Scientist: What is the target, and where on it does the binder sit?

Colleague: It is CsoR, a bacterial repressor that senses copper and controls genes for coping with it. The binder is a 94-residue minibinder, modelled against a helical surface. Greasy target residues there include L53, I57, F61, M65, I77, I80 and L81, with polar or charged Q50, E54, K66, E70, K73 and N84 among them. All of this, structures and outcomes alike, is computed rather than measured, so experiments could disagree.

Scientist: Here are the two sequences.
Target: MERDKEILVGFKKAKSHLEKVLKMVEDKEYCIDILQQNLAVVGLLKSANQKLLERHINSCFTNVMKGTNEKRKKEMIEEILTINKLSK
Starting binder: SKKSKSSGLSKEERKRIYKEMRAILKLLEKEFNSDDESAKDKVAAAVDKSDEDGFLTLIFVSLVKIFPKNDFSKKSKKNIIKLLKKLLRQFEKQ

Predicted complex (target, then binder):
């Protein structure tokens, strides 16, 4: 539960920072300053995705691999391969 | 942005990262019945070198790290090793 809150906080920080970026655009601030702030949003999202993937591997994936449901093991392996292909 | 690259890893960097991850996988296969701290250290070094390959490196390292922390059956260990091999093949084809 606390790990879910950490991931949620990461996504909420990204959302809040993006709202700042939108206001900078509305206020016609210098484009380079806006770009720098949006790159921070991208970094926050990347960090949140990494934590989510790490949590998945350490919890759901691990629990399935400790169990006996061979069909589910194969499904989870294919899910990871798919996420890797999509992230390129 | 200029010539180096917001666009990703150079061919030489990808080849080097592949070799490092493959070496770590071979160590893991050899030692998968024992707890070997040197495999963890080598994986961590590979992660540091491959910042631009975020999801693949993260997935590979996370999978290697769960081995010593968990009591997997032999069949599950083989399945995870097969996954690591498939991830390496996906990286190689890029």
């Amino acid at each position: 539960m606390e790990r879910d809150k950490e991931i949620l906080v990461g996504f909420k920080k990204a959302k809040s920072h993006l709202e700042k970026v939108l206001k900078m655009v509305e206020d016609k601030e210098y484009c380079i300053d806006i770009l720098q702030q949006n790159l921070a949003v991208v970094g926050l999202l990347k960090s949140a995705n990494q934590k989510l993937l790490e949590r998945h591997i350490n919890s759901c994936f691990t629990n399935v691999m400790k169990g006996t449901n061979e069909k589910r093991k194969k499904e989870m392996i294919e899910e990871i391969l798919t996420i890797n292909k999509l992230s390129k | 942005s200029k010539k180096s690259k917001s666009s990703g890893l150079s061919k030489e960097e990808r080849k080097r990262i592949y070799k490092e991850m493959r070496a770590i996988l071979k160590l893991l296969e050899k030692e998968f019945n024992s707890d070997d701290e040197s495999a963890k250290d080598k994986v961590a070094a590979a992660v540091d070198k491959s910042d631009e390959d975020g999801f693949l490196t993260l997935i590979f390292v996370s999978l290697v790290k769960i081995f010593p922390k968990n009591d997997f059956s032999k069949k599950s260990k083989k399945n995870i090793i097969k996954l690591l091999k498939k991830l390496l093949r996906q990286f190689e084809k890029q």

Scientist: The first candidate is I80T+Q90L, both on the binder's helix 4. In the parent sequence, I80 packs against target F61 and M65, while Q90 hydrogen-bonds to target N84 and rests on K85. Which is predicted to bind more tightly, candidate or parent?

Colleague: Neither; they look equivalent in the predictions, so the parent sequence stays. T80 only grazes F61 and M65, and L90 has just slight contact with target L81 and N84. Binder L87 also loses its packing on those two. Perhaps these contacts contribute little, or the two substitutions offset each other.

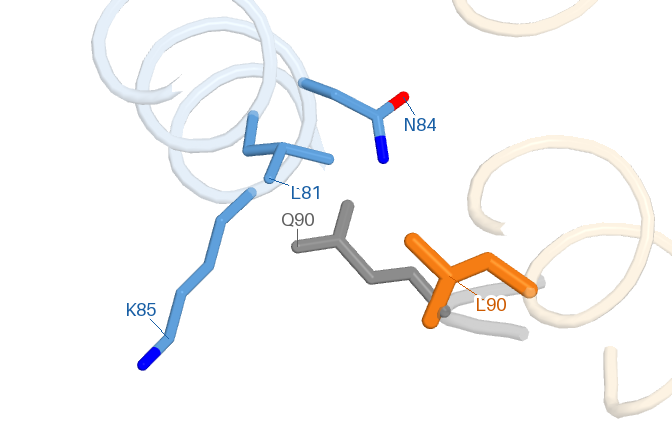
Close-up of Q90L, with the old side chain in gray, the new one in orange and target residues L81, N84 and K85 in blue. Dashes in these pictures mark polar contacts in a single prediction; only those that persist from model to model count as bonds in the text.

Scientist: Suppose someone swaps in K3A, in the binder's N-terminal loop, where K3 has no steady target contact. Is that an upgrade?

Colleague: No, more of a wash in the modelled ranking, and the parent sequence stays. A3 has no steady contact either, which probably explains the tie.

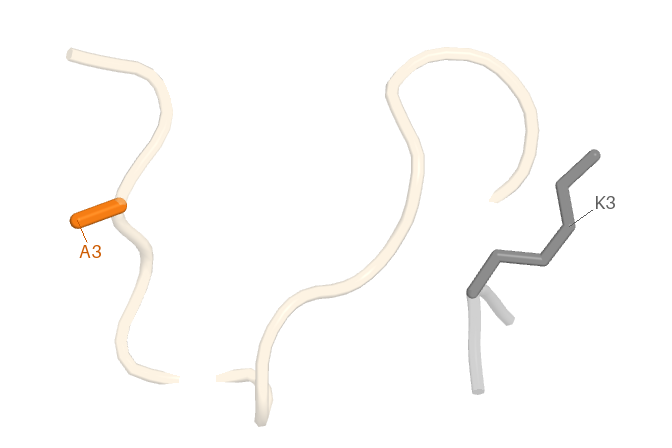
Close-up of K3A, the old binder laid onto the new pose, with no target residue close enough to be drawn.

Scientist: Next is N70H+K75H. N70, in a loop, hydrogen-bonds to target K66; K75, on helix 4, forms a salt bridge with target E70. Is predicted binding better afterwards, or not?

Colleague: Not. It is predicted to be far worse, so the parent sequence is kept. The model finds no placement it trusts, leaving no new contacts to read. One plausible factor is charge: histidine is mostly neutral at ordinary pH, a weaker partner for E70 than lysine. The pair can't be separated, though.

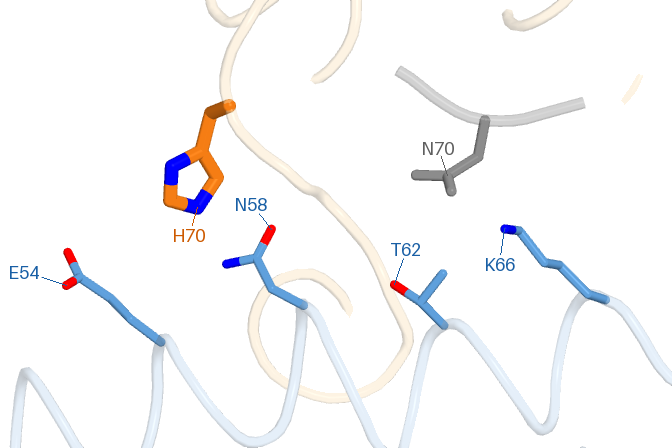
Close-up of N70H, the variant laid onto the earlier design's pose, with target residues E54, N58, T62 and K66.

Scientist: Where does K2P+L63I stand relative to the parent sequence? K2 is in the N-terminal loop without steady contact, and L63, on helix 3, packs against target I57 and F61.

Colleague: Ahead of it, by prediction, so this candidate becomes the parent sequence. I63 keeps I57 but drops F61, and P2 still touches nothing steadily. The contacts don't explain the gain; they show only that isoleucine, equally greasy but differently shaped, is accepted here.

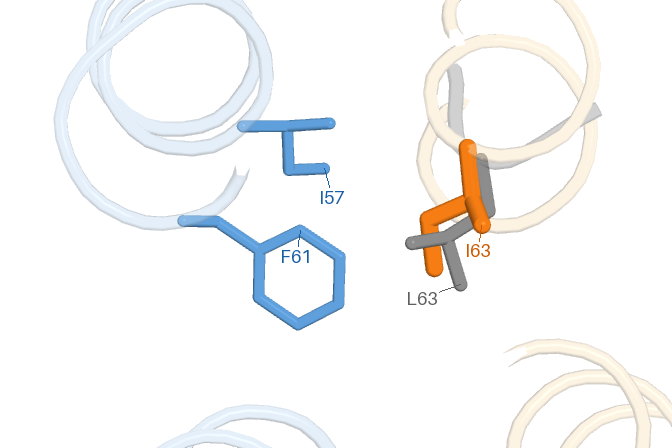
Close-up of L63I, with target residues I57 and F61.

Scientist: Compare F55Y+L83E with that new parent. Loop residue F55 now packs on target Q50, L53, I83 and S87, and L83, on helix 4, sits among target F61, I77, I80 and L81. Which is predicted to bind more tightly?

Colleague: The parent sequence, by a wide margin, so it stays. The candidate has no reliable modelled pose. A likely contributor is L83E, which would put a negative charge among greasy target residues, but F55Y came with it and its share is unknown.

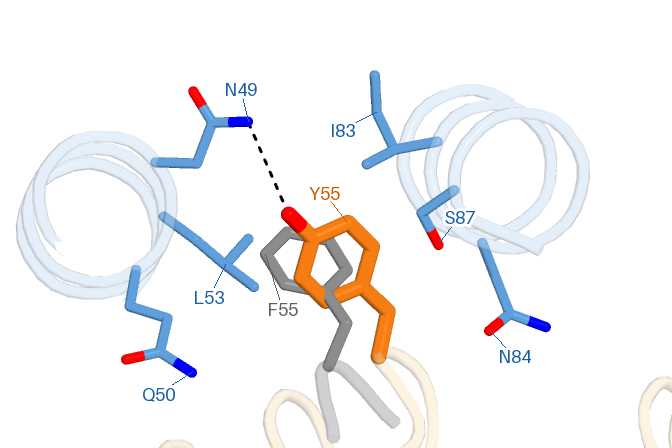
Close-up of F55Y, with target residues N49, Q50, L53, I83, N84 and S87.

Scientist: Suppose the substitutions are I59V+L83M instead. I59, on helix 3, packs on target L53 and N84; L83 has the same four greasy neighbours. An upgrade?

Colleague: No, a downgrade in the predictions, and the parent sequence holds. V59 keeps L53 but loses N84, while M83 keeps all four of its neighbours. Elsewhere, binder S76 gains packing on target M65 and I80 loses F61. Valine's smaller size may leave helix 3 less well packed, though L83M can't be cleared.

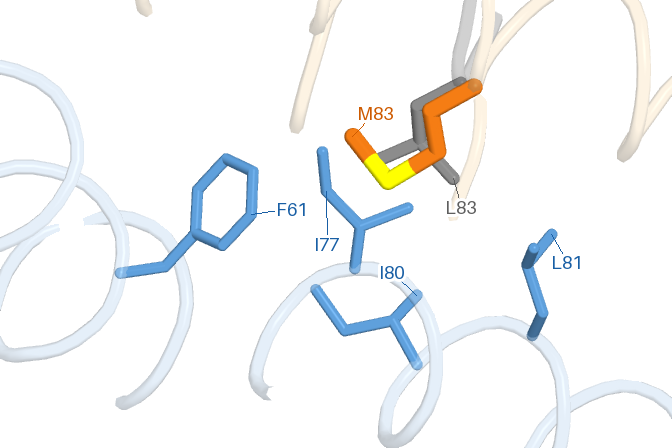
Close-up of L83M, with target residues F61, I77, I80 and L81.

Scientist: Now I63Q+K86E. I63 packs on target I57, and K86, on helix 4, lies against target L81. Is predicted binding better, or not?

Colleague: Not; it is much worse, and the parent sequence stays. Again there is no dependable pose. Glutamine is polar, so it probably suits the spot beside I57 poorly, but K86E also reverses a charge, and this candidate doesn't separate them.

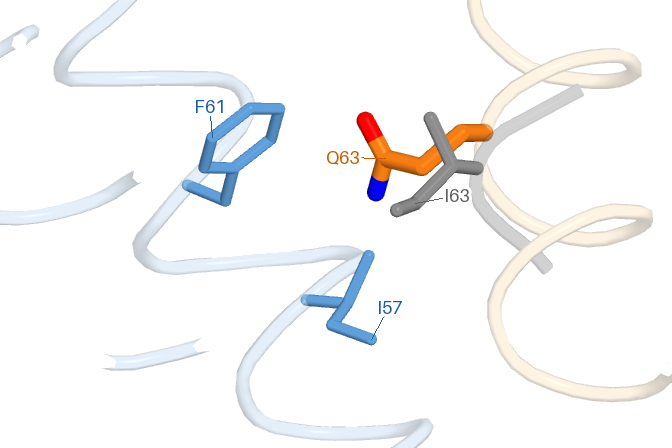
Close-up of I63Q, with target residues I57 and F61.

Scientist: Where does S62K, a single substitution, stand? S62 is on helix 3 and packs on target I57.

Colleague: Ahead of the parent sequence in predicted binding, so it is carried forward. K62 still packs on I57, and adds packing on target E54 and a hydrogen bond to Q50. Lysine's reach and its positive charge near acidic E54 probably help. The gain comes even though binder F55 loses its packing on L53, I83 and S87.

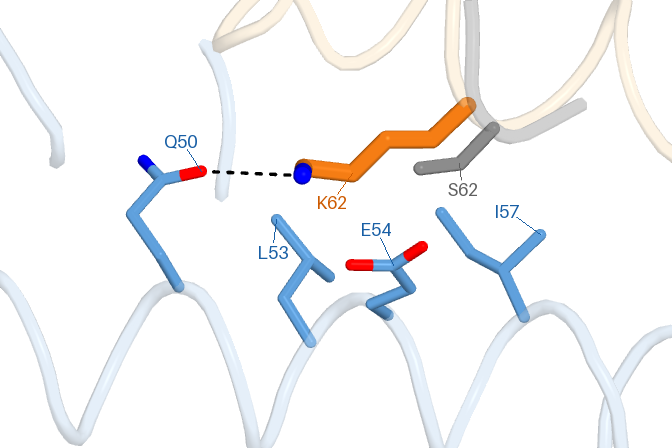
Close-up of S62K, with target residues Q50, L53, E54 and I57.

Scientist: Compare K62F+I63A with that parent. K62 has the Q50, E54 and I57 contacts you just described, and I63 packs on target I57. Which is the tighter predicted binder?

Colleague: The parent sequence, by far, and it stays. The candidate yields no trustworthy pose. Phenylalanine has no charge to offer E54, and alanine is a small side chain to set against I57; either loss, or both, could matter.

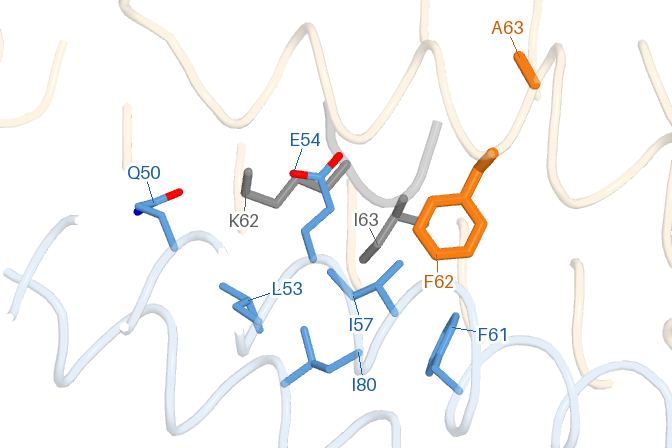
Close-up of K62F and I63A, the variant laid onto the earlier design's pose, with target residues Q50, L53, E54, I57, F61 and I80.

Scientist: Suppose someone swaps in L83M+Q94F. L83 still packs on target F61, I77, I80 and L81, and Q94, near the C-terminus, packs on target K88. An upgrade?

Colleague: No, a steep downgrade by prediction; the parent sequence remains. M83 again keeps its four neighbours, while F94 hardly meets K88. The backbone of binder Q90 gains a hydrogen bond to K88, but K62 loses its bond to Q50 and N79 its packing on I77. These shifts don't clearly account for so large a drop.

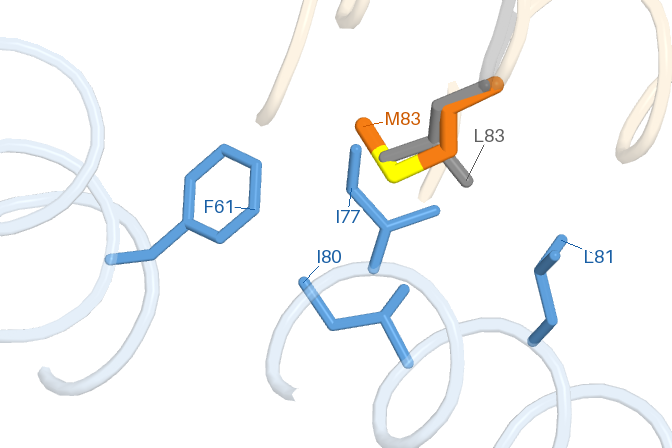
Close-up of L83M, with target residues F61, I77, I80 and L81.

Scientist: Is predicted binding better after L58A, or not? L58 is in a loop and, in the current parent sequence, has no steady target contact.

Colleague: Not; it's worse, and the parent sequence stays. Oddly, A58 gains packing on target Q50, and binder F55 gains N49, Q50 and L53. Against that, I59 loses N84, K62 loses its hydrogen bond to Q50, and Q94 loses K88. The contacts give no clear reason.

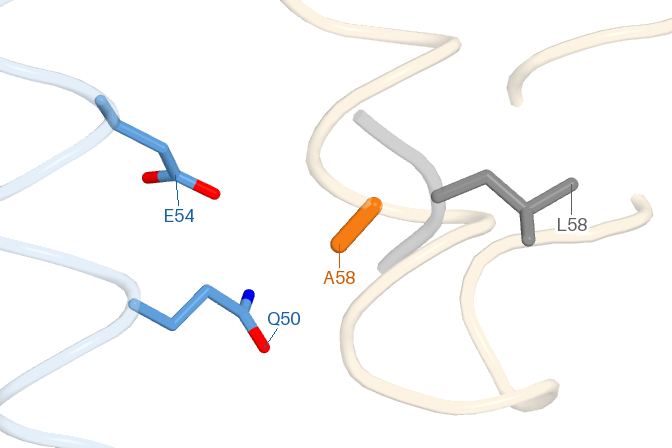
Close-up of L58A, with target residues Q50 and E54.

Scientist: Where does L56V+N79L stand? L56 is a loop residue with no steady contact in this parent, and N79, on helix 4, packs on target I77.

Colleague: Ahead of the parent sequence, the model predicts, so it takes over that role. L79 keeps I77 and adds target M65 and K73, while binder S76 also gains M65. V56 still touches nothing steadily. Leucine's greasy side chain suits M65 and I77, so N79L is the likelier source of the gain, though it wasn't tested alone.

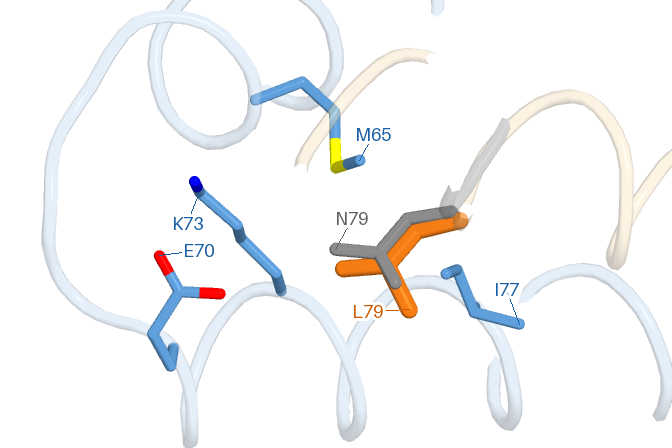
Close-up of N79L, with target residues M65, E70, K73 and I77.

Scientist: Compare K5S+S6V with this latest parent. Both sit in the N-terminal loop without steady target contact. Which is predicted to bind more tightly?

Colleague: Neither; they rank about the same, so the parent sequence stays. The side chain of S5 gains a hydrogen bond to the backbone of target K88, and V6 gains nothing. One bond at the edge seemingly adds little.

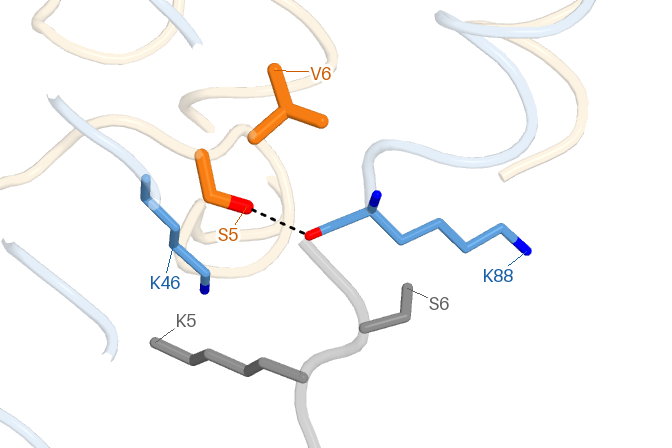
Close-up of K5S and S6V, the old binder laid onto the new pose, with target residues K46 and K88.

Scientist: Suppose the swap is K62R+Q90R. K62 now has a salt bridge with target E54, besides its hydrogen bond to Q50 and packing on I57. Q90's side chain hydrogen-bonds to N84 and to the backbone of L81, both on the target. An upgrade?

Colleague: No, a severe downgrade in the predictions, and the parent sequence is kept. R62 keeps the salt bridge but loses the Q50 bond; R90 keeps both of its bonds and adds packing on L81. Binder F55 even gains Q50, L53 and I83, while T57 loses Q50, I63 loses I80 and N70 loses its bond to K66. The contacts don't explain the size of the fall.

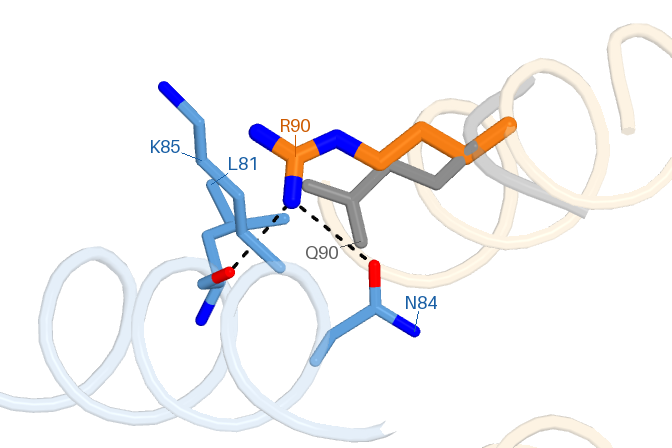
Close-up of Q90R, with target residues L81, N84 and K85.

Scientist: Is predicted binding better after I80S+K86E, or not? I80 packs on target M65, and K86 on target L81.

Colleague: Not better; essentially unchanged, so the parent sequence stays. S80 only brushes M65, and E86 still packs on L81. Binder L79 trades M65 for K74, and the Q50 contacts of T57 and K62 disappear. The model seems to tolerate a small polar residue at 80, as it did with threonine.

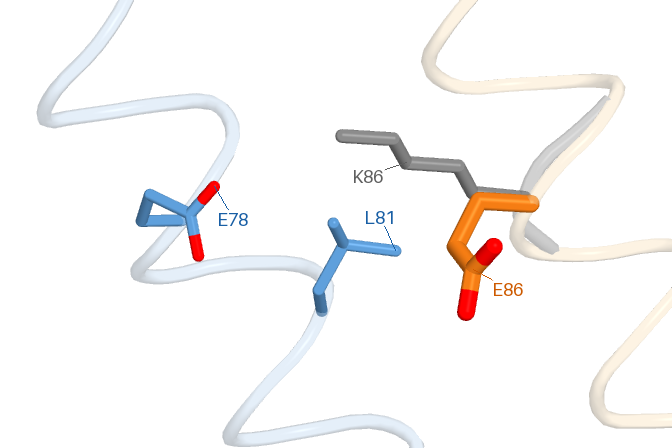
Close-up of K86E, with target residues E78 and L81.

Scientist: Where does K5S alone stand, given that K5 has no steady contact?

Colleague: Level with the parent sequence in predicted binding, and the parent is retained. S5 makes no steady contact this time, which fits a position that matters little.

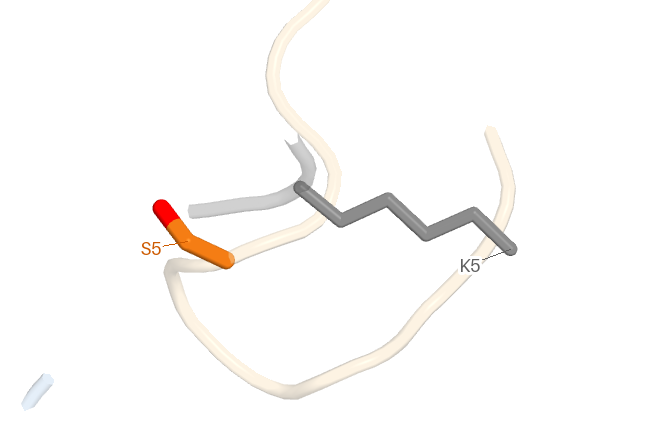
Close-up of K5S, with no target residue close enough to be drawn.

Scientist: Compare T57V+L87F with the parent. Loop residue T57 packs on target Q50, and L87, on helix 4, packs on target L81 and N84. Which is predicted to be tighter?

Colleague: The parent sequence, by a large margin, so it stays. V57 loses Q50, while F87 keeps L81 and N84 and adds I80. Binder F55 gains Q50 and I80 gains F61, but K62 loses Q50 and I57, and I63 loses I80. Phenylalanine's bulk may disturb the neighbouring packing, but the two substitutions can't be told apart.

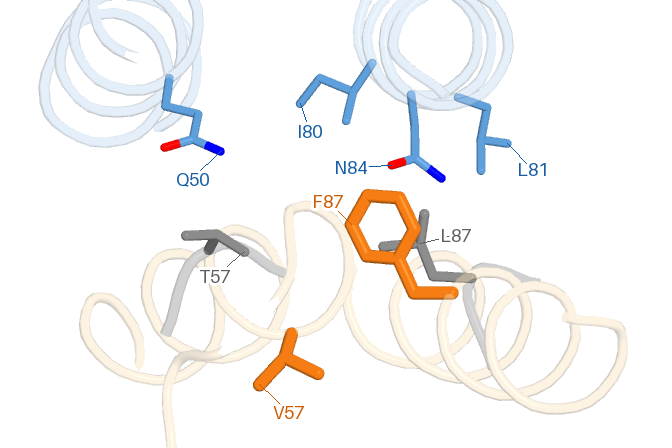
Close-up of L87F and T57V, with target residues Q50, I80, L81 and N84.

Scientist: Suppose someone swaps in F72L. F72, in a loop, packs on target T62, M65 and K66. An upgrade?

Colleague: No, a downgrade by prediction, and the parent sequence stands. L72 keeps only M65. Leucine is smaller and lacks the flat ring, so it probably covers less of this patch. F55 gains Q50, L53 and I83, but T57 and K62 lose Q50, and N70 loses its bond to K66.

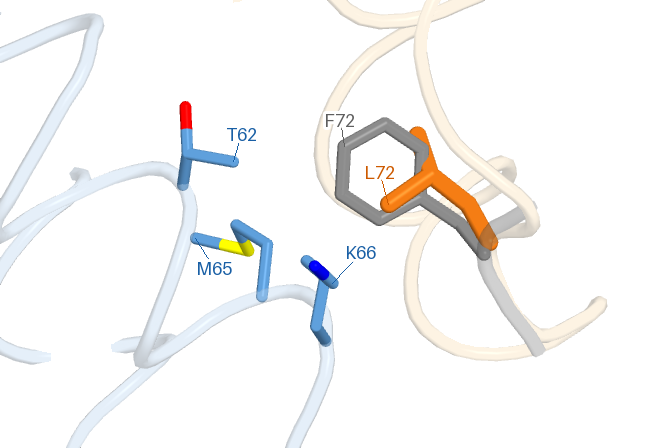
Close-up of F72L, with target residues T62, M65 and K66.

Scientist: So which design is the overall best?

Colleague: The one that arrived with L56V+N79L. It carries K2P, L56V, S62K, L63I and N79L, and is predicted to bind far better than the starting design.
Final binder: SPKSKSSGLSKEERKRIYKEMRAILKLLEKEFNSDDESAKDKVAAAVDKSDEDGFVTLIFVKIVKIFPKNDFSKKSKKLIIKLLKKLLRQFEKQ

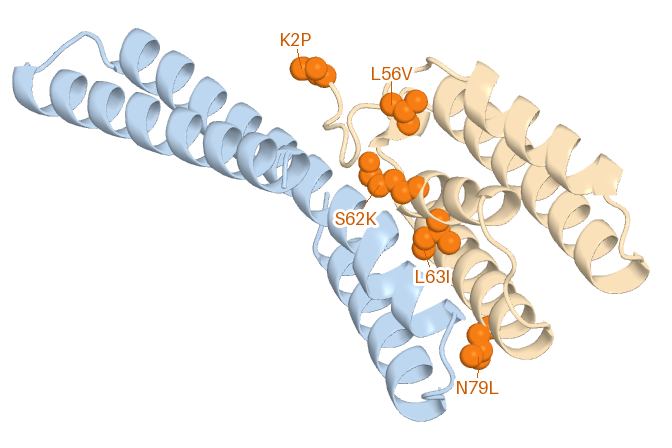
The whole final complex, target in pale blue and binder in pale orange, with side chains that differ from the start as orange spheres.

Scientist: What does this target want from a binder?

Colleague: The predictions favor two helices with greasy faces and well-placed charge. On helix 3, they favor lysine at 62, near target E54 and Q50; that gain was isolated. Arginine and phenylalanine there came in losing pairs, so a positive charge alone may not suffice. At 63, they favor isoleucine beside I57; glutamine and alanine both appeared in much weaker candidates, though never alone.

On helix 4, leucine at 79 is favored against M65 and I77, with some doubt because L56V came along. Leucine is also the safer choice at 83, among F61, I77, I80 and L81: glutamate and methionine there both came in losing pairs. Leucine at 87 and lysine at 75, facing E70, look worth keeping on similarly shared evidence.

In the loops, keep phenylalanine at 72 over T62, M65 and K66, and leucine at 58, even though its contacts don't show why. Both losses came from single substitutions. There seems to be more freedom at 3 and 5, and probably at 80, where threonine and serine made little difference. What the predictions advise avoiding is polar or shrunken side chains against the greasy patch, and judging a candidate by its number of contacts alone.